Editing a minibinder against an NTF2 domain-containing protein

The target was an NTF2 domain-containing protein from Hypocreomycetidae, possibly just one domain of it.

Target sequence: MSLPDNDTQVKVSSEAADVFVSNYYQAINNRAALLPFYINSSSRYAIPADISINGAVVATPGDYSQLLEAQGTGAHYEIESFDAHVVNPSFQYGAPEHVQDNARVEKNGGKMSIAVTIMGKVQFGRGRDAPQKMFNETFVLVPNWESMGRNPPRGVKRWLIMSQNFRAL

Starting minibinder: MVIIHKNKDFTLTLVLEDGKVKITLEGNPTEEELRYASAMILLHARTAPEEDYKKIYEALEEVRREWRRRNR

Structure prediction before any mutation:
């Protein structure tokens, strides 16, 4: 067992959260495809991501995209802060044999699961008087094992959503 | 245990290992931002054993006291 040291856990989880938060909400605001952010896009994960939006289960990232479209074209998500918390420094589910056999991946923080909690706001429409709602969103991020294979596609996500819970306040 | 809070103004990092707490503050938070960051770190640490939780709480309070001394 060659768990990542604390400096590695800090560096890797901070970068993972920074990149994920920036890219995910950019995709939300630009109406880009969401599937690439979720474990649903990886054959290494046999179950779909657990998506909860205001207490309602959403079956797929595509269904969530449709929900977002139904809210109208004026919604804009803005992030105030996030927290990153290393939940499991050695997450094993779905790891391929070549990763299980490679202690360097584990030592370098490549096998972590990370809880990311966001506080932000959703603005509906433009202008100073446009309605806003505060929101809290939590994600559990897990490794994208397919980003670690031979010749991974450029731009492939390093971390994927296994669990998502959104609440507007 | 590793917990990071970040916004546009600062990053606050908590590391707890073997009963030792290390807190790093990078950037220039307002007092309100620092209070909020402390609350969020404590929320994420809520499952820690009582002894460790108390150490985290005291370390965060010390960061706030030091911040006040430097910003008076």
């Amino acid at each position: 067992m060659s768990l990542p040291d604390n400096d590695t856990q800090v560096k890797v989880s901070s970068e993972a959260a920074d990149v994920f938060v920036s890219n995910y909400y950019q995709a939300i605001n630009n109406r880009a495809a969401l599937l690439p952010f979720y474990i649903n896009s990886s054959s290494r994960y046999a179950i779909p991501a657990d998506i909860s939006i205001n207490g309602a289960v959403v079956a797929t990232p595509g269904d969530y995209s449709q929900l977002l479209e139904a809210q109208g074209t004026g919604a804009h998500y803005e992030i105030e802060s996030f927290d990153a918390h290393v939940v499991n420094p050695s997450f094993q589910y779905g790891a391929p044999e070549h990763v299980q056999d490679n202690a360097r991946v584990e030592k370098n923080g490549g096998k972590m699961s990370i809880a990311v909690t966001i506080m932000g706001k959703v603005q509906f429409g433009r202008g100073r008087d446009a309605p806003q709602k505060m929101f809290n969103e939590t994600f559990v991020l897990v490794p994208n094992w397919e980003s670690m294979g031979r010749n991974p596609p450029r731009g492939v996500k390093r971390w994927l959503i296994m669990s998502q819970n959104f609440r507007a306040l | 245990m590793v917990i990071i809070h970040k916004n546009k103004d600062f990053t606050l990092t908590l590391v707890l290992e073997d009963g030792k707490v290390k807190i790093t503050l990078e950037g220039n938070p307002t007092e309100e931002e620092l209070r909020y960051a402390s609350a969020m770190i404590l929320l994420h640490a809520r499952t820690a054993p009582e002894e460790d939780y108390k150490k985290i709480y005291e370390a965060l309070e010390e960061v706030r006291r030091e911040w006040r001394r430097r910003n008076r």

All the structures and outcomes here came from computational predictions of the binding interface, and none was measured.

The first variant carried P49S, at a binder loop proline that had no steady contact with the target. For this variant, the interface was predicted to bind worse. Ser49 made no steady contact either, so the contacts did not explain the drop. Proline restricts the backbone, and serine may have left the loop looser. The starting design remained the baseline.

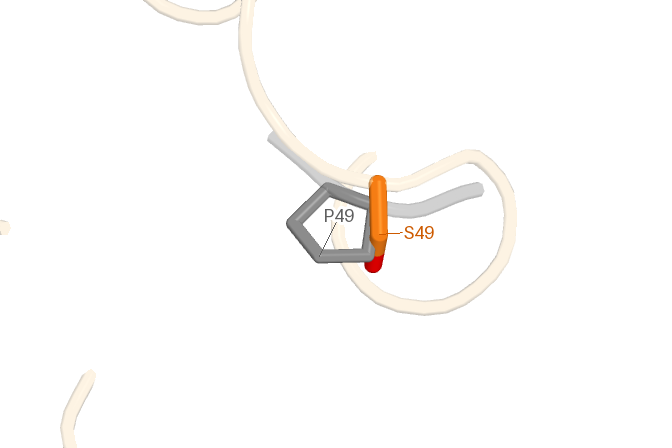
P49S, with no target residue near enough to draw; close-ups show the old side chain in gray, the new one in orange and target residues in blue. In every panel, a dashed line is a polar contact in that particular model; some don't hold up in repeat predictions, and the text doesn't count them.

The binder was next changed by V15P/M40S. Val15, in its second strand, had rested against the target's Asn6, and Met40, in its first helix, against the target's Asp83. What followed for predicted binding was a large impairment, and the binder could no longer be placed with confidence. Proline lacks the backbone NH used in strand pairing, and serine is much shorter than methionine, so either edit could have been responsible.

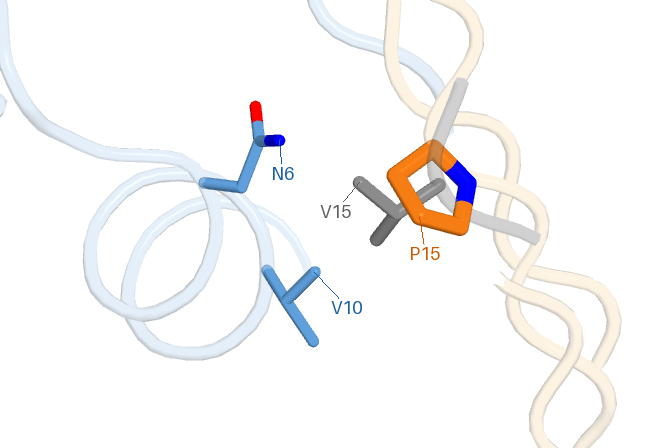
V15P beside the target's Asn6 and Val10.

E17S/M40F replaced the binder's Glu17, a second-strand residue hydrogen bonded to the target's Asn6, along with Met40, which lay against the target's Asp83. As a result, much of the predicted affinity was lost. No reliable arrangement of the complex emerged. Serine may have been too short to reach Asn6, or a rigid phenyl ring may have fitted poorly beside the charged Asp83. Both edits were dropped.

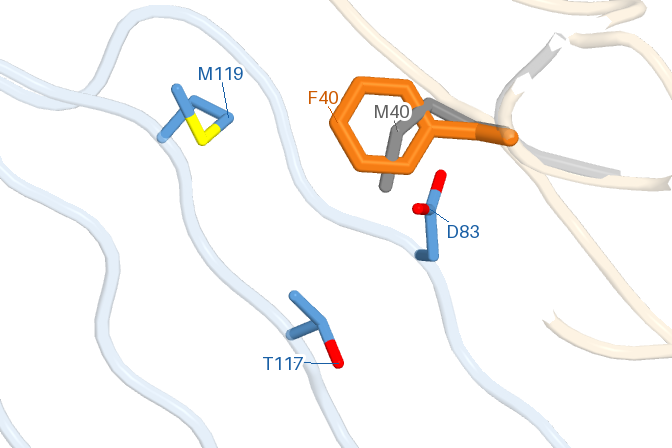
M40F with the target's Asp83, Thr117 and Met119.

E17D altered only the binder's Glu17, the hydrogen-bonding partner of the target's Asn6. Were the binder to take it on, the predicted result would be an improvement in binding. Asp17 kept the hydrogen bond and also packed against Asn6, while elsewhere the binder's His44 gained a hydrogen bond to the target's Asp83. Aspartate offers the same carboxylate on a shorter, less flexible arm, which plausibly allowed a snugger fit. The E17D design became the baseline.

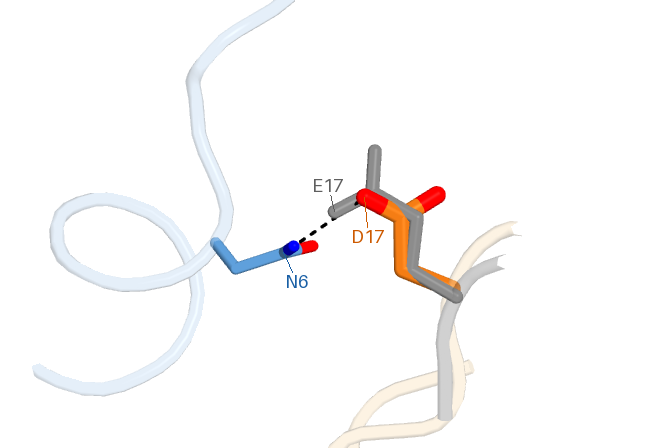
E17D next to the target's Asn6.

V2L/H5T fell in the binder's first strand. Val2 had nestled against the target's Gln9, Val10 and Val86, pairing backbone to backbone with Val86, while His5 had touched and hydrogen bonded to the target's Asp83. The binder bearing these edits was predicted to engage the target far less tightly than the baseline did, and its position was uncertain. Leucine may have crowded the space valine filled, and threonine may have fallen short of Asp83.

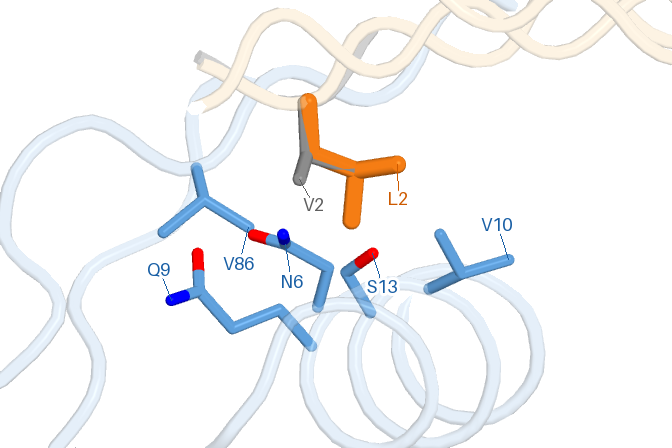
V2L in a superposition of the two designs, with the target's Asn6, Gln9, Val10, Ser13 and Val86.

Another change to the binder was V2Y/H5T, again replacing Val2, by the target's Gln9, Val10 and Val86, and His5, by the target's Asp83. The outcome for predicted binding was a steep decline, with no trustworthy placement. Tyrosine is a lot of bulk for a valine site. But this variant and the previous one shared H5T, which alone could have accounted for both results, so neither proved that position 2 needed to be small.

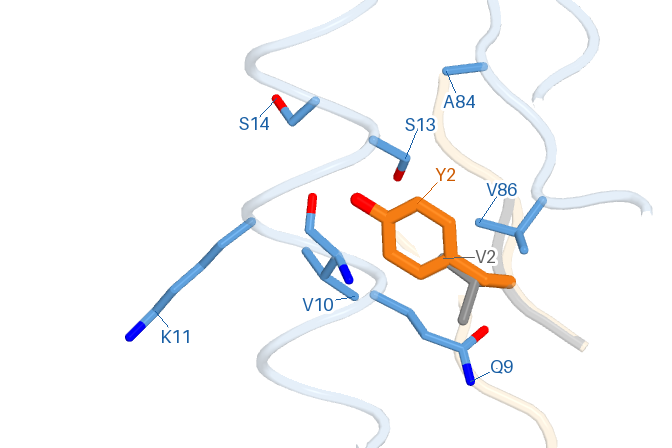
V2Y in a superposition of the two designs, with the target's Gln9, Val10, Lys11, Ser13, Ser14, Ala84 and Val86.

I4M replaced the binder's Ile4, a first-strand residue that packed against Val10 and Ser14 on a target helix and hydrogen bonded through its backbone to the target's Ala84. For this variant, the interface was predicted to bind far worse. The binder adopted a different pose, in which Met4 had no steady target contact. Methionine is hydrophobic too, but longer and more flexible, so the site probably depended on isoleucine's shape as well as its greasiness.

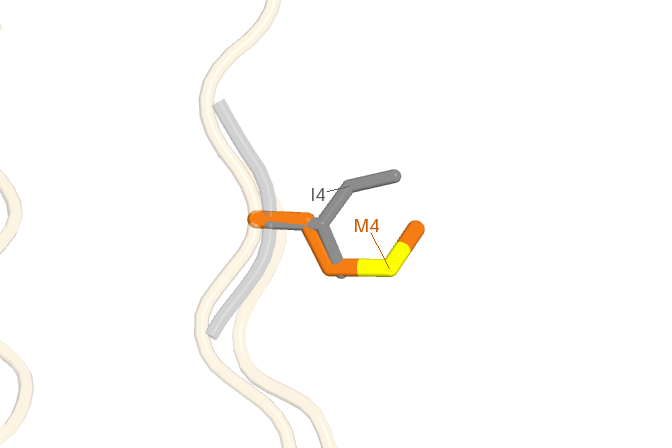
I4M in a superposition of the two designs, with no target residue near enough to draw.

The binder's first helix was changed by Y36T/H44Y. Tyr36 had only grazed the target's Ser81 and Met119, whereas His44 had packed against the target's Asp83 and hydrogen bonded to it. What followed for predicted binding was impairment. Thr36 made no steady contact. Tyr44 still touched Asp83 but hydrogen bonded to the target's Thr117 instead, and the binder's Met40 lost its contact with Asp83. The new bond apparently did not make up for what was given away.

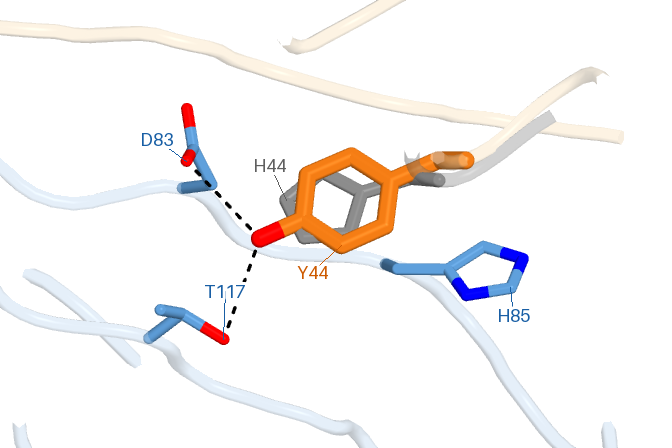
H44Y with the target's Asp83, His85 and Thr117.

Y36D/H44F replaced the same binder residues, Tyr36 at the fringe of the target's Ser81 and Met119, and His44 on the target's Asp83. As a result, affinity was predicted to be lost. Asp36 had no lasting contact, and Phe44 lay against the target's Asp83 and Thr117 with no side-chain group able to hydrogen bond. The binder's Met40 again came away from Asp83. Both larger rings at position 44 may have disturbed this polar patch, although both variants also removed Tyr36, leaving the cause open.

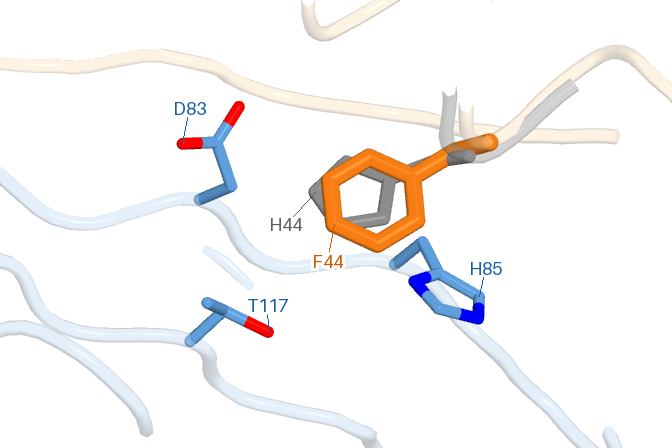
H44F with the target's Asp83, His85 and Thr117.

K6Y exchanged the binder's Lys6, in the first strand. It had packed against the target's Asp18 and Phe82, forming a salt bridge with the former and a backbone hydrogen bond with the latter. Were the binder to take on this edit, the predicted result would be a large loss of binding. The modelled pose shifted, leaving Tyr6 without a steady target contact. A neutral ring cannot form the salt bridge, and it may also have fitted badly where the slender lysine had been.

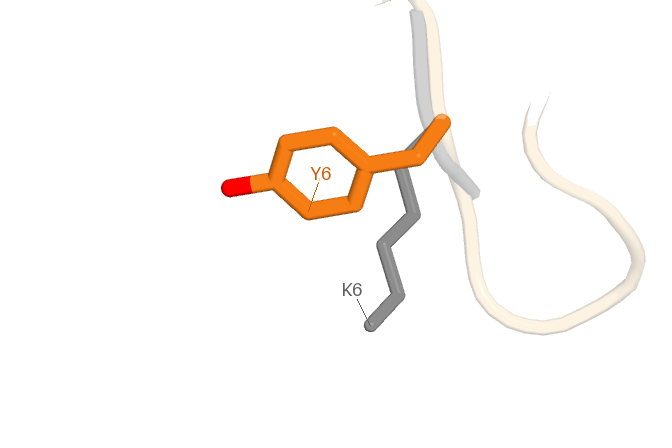
K6Y in a superposition of the two designs, with no target residue near enough to draw.

V15L enlarged the binder's Val15, which sat against the target's Asn6. The binder bearing it was predicted to engage the target less tightly than the baseline did. Leu15 still packed against Asn6, so the contacts offered no explanation. Valine branches at the beta carbon and favors strands more than leucine or proline does, which may have helped the binder hold its shape.

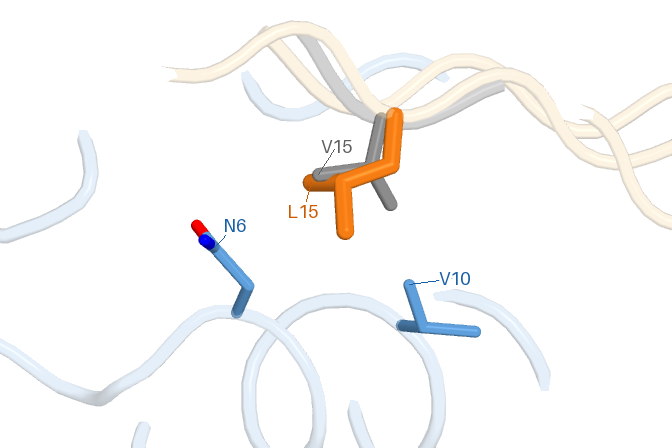
V15L beside the target's Asn6 and Val10.

The next change was K6R, at the binder lysine that formed a salt bridge with the target's Asp18 and lay along the target's Phe82. The outcome for predicted binding was a sharp decline, and no dependable pose was found. Arginine kept the positive charge, so charge alone was evidently not enough. Taken with K6Y, this suggested that the site suited lysine's reach and compact amino tip better than any broad, flat group.

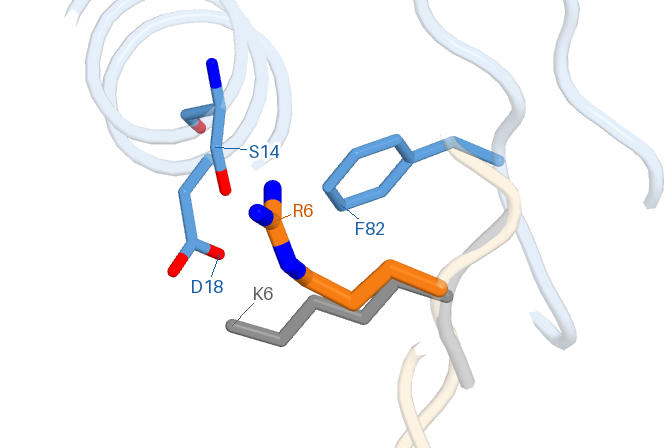
K6R in a superposition of the two designs, with the target's Ser14, Asp18 and Phe82.

I4T put threonine in place of the binder's Ile4, which leaned on the target's Val10 and Ser14 and paired with the backbone of the target's Ala84. For this variant, the interface was predicted to bind far worse, with the binder's placement left in doubt. Threonine keeps the beta branch but is smaller and polar. Methionine had offered hydrophobicity without the branch, so the position seemed to need both properties.

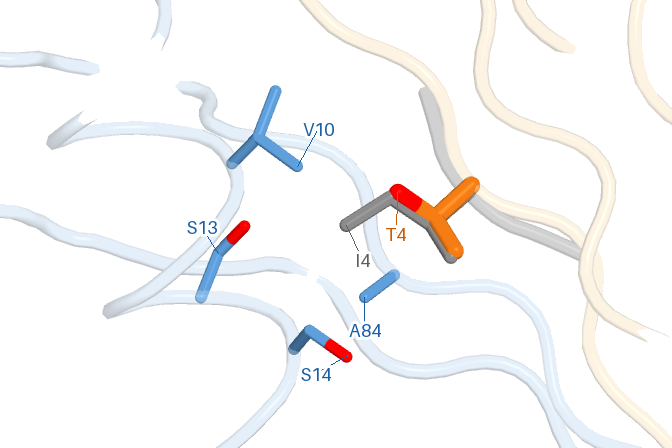
I4T in a superposition of the two designs, with the target's Val10, Ser13, Ser14 and Ala84.

The binder was then changed by V2R/I4T. Val2 and Ile4 had both packed against the target's Val10, and their backbones had paired with the target's Val86 and Ala84, respectively. What followed for predicted binding was severe impairment, without a convincing pose. A long, charged arginine seemed a poor match for a site lined partly by valines, but I4T had done similar damage alone, so this said little about position 2.

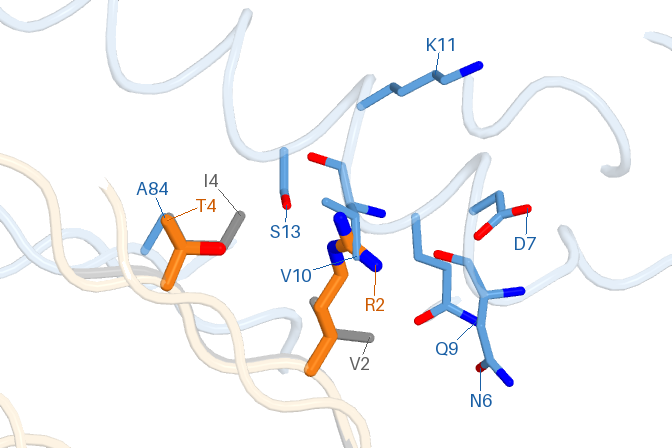
V2R/I4T in a superposition of the two designs, with the target's Asn6, Asp7, Gln9, Val10, Lys11, Ser13 and Ala84.

M40I swapped the binder's Met40, the helix residue resting on the target's Asp83. As a result, a great deal of predicted affinity was lost. Ile40 still touched Asp83, but the binder's His44, one helical turn away, lost its hydrogen bond to that residue. Branching close to the backbone is less comfortable in a helix and may have nudged it out of position. The missing bond alone hardly explained so large a drop.

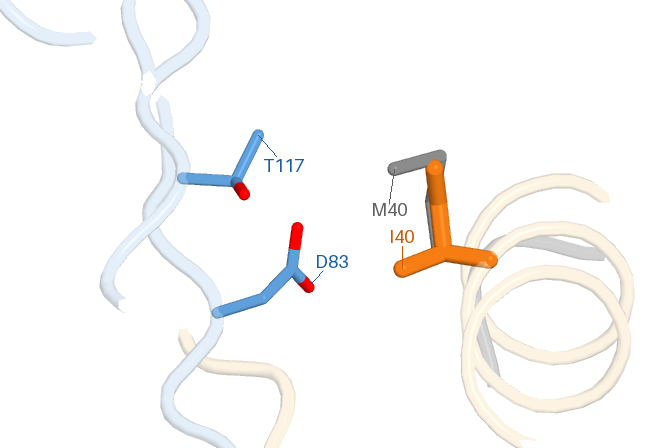
M40I with the target's Asp83 and Thr117.

L43Y/T47I changed the binder's Leu43, in the first helix, and Thr47, in the loop after it. Neither had been in steady contact with the target. Were the binder to take on this pair, the predicted result would be an improvement in binding. Tyr43 and Ile47 made no steady target contacts either, so any benefit was presumably indirect, perhaps through better packing within the binder. Neither edit could be credited alone, and both joined E17D in the new baseline.

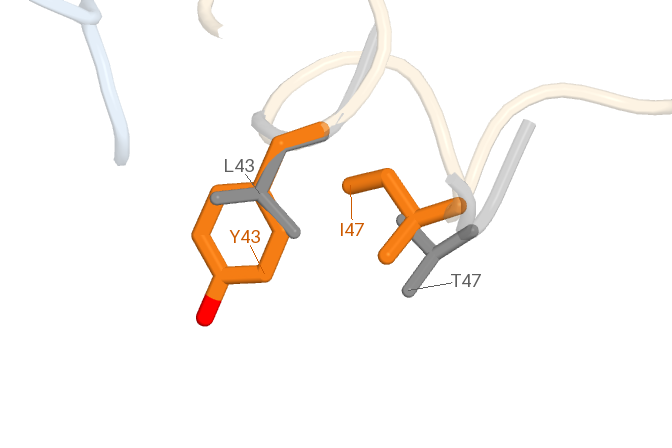
L43Y/T47I, with no target residue near enough to draw.

N28S/M40Q replaced the binder's Asn28, a loop residue with no steady target contact, and Met40, which packed against the target's Asp83. The binder bearing these edits was predicted to engage the target more tightly than the baseline did. Ser28 remained out of contact, while Gln40 kept the packing and added a hydrogen bond to Asp83. Glutamine resembles methionine in length and, unlike the serine, phenylalanine and isoleucine tried here, pairs that reach with a hydrogen-bond donor. That was a plausible source of the gain, though N28S may have contributed. Both edits were carried into the baseline.

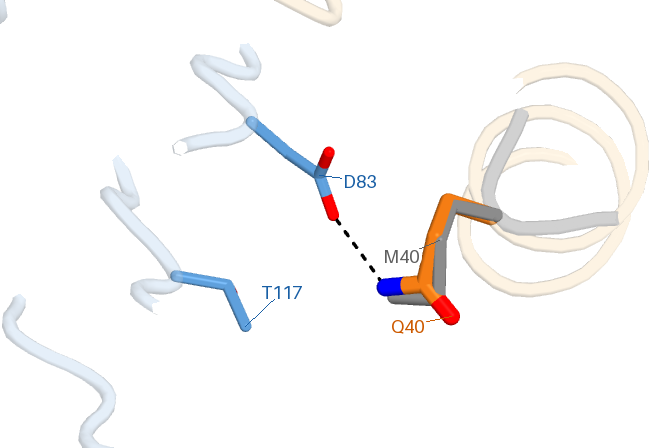
M40Q with the target's Asp83 and Thr117.

A further change was I3Y/H5Y, in the binder's first strand, where Ile3 had lain against the target's His85 and His5 had hydrogen bonded to the target's Asp83. The outcome for predicted binding was a large decline, and the complex could not be modelled with confidence. Neighboring tyrosines on one face of the strand may have been too bulky, or the loss of His5 may have mattered most. The baseline stayed as it was.

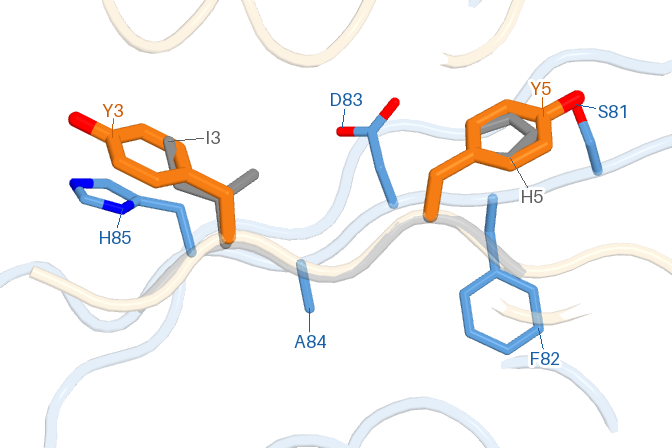
I3Y/H5Y with the target's Ser81, Phe82, Asp83, Ala84 and His85.

The best design overall therefore carried E17D/N28S/M40Q/L43Y/T47I. It was predicted to bind far better than the starting design, with a confidently modelled interface.

Final sequence: MVIIHKNKDFTLTLVLDDGKVKITLEGSPTEEELRYASAQILYHARIAPEEDYKKIYEALEEVRREWRRRNR

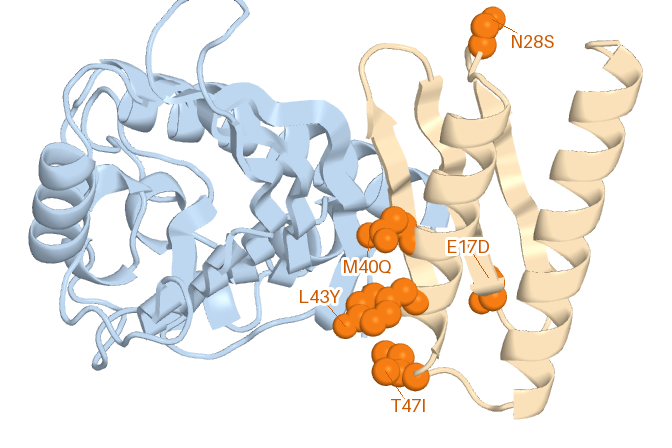
The final complex, with the target in pale blue, the binder in pale orange and the side chains that differ from the start as orange spheres.

For this target, the predictions favored a binder strand paired backbone to backbone with the target's Phe82, Ala84 and Val86. On that strand they favored a branched hydrophobic Ile4 against the target's Val10 and Ser14, and specifically Lys6 opposite the target's Asp18. The binder's Val2, Ile3 and His5 also looked worth keeping, though they were only ever edited in pairs.

Around the target's Asp83, the predictions favored moderately sized hydrogen-bond donors, namely the binder's His5, Gln40 and His44. At the target's Asn6, they favored a compact Val15 and a short, acidic Asp17 on the binder. Away from the contacts, they favored keeping the binder's Pro49 and adding Tyr43 and Ile47 together. What they argued against was isoleucine at binder position 40, more tentatively large rings at 44, and above all substitutions in the first strand, even ones as conservative as K6R.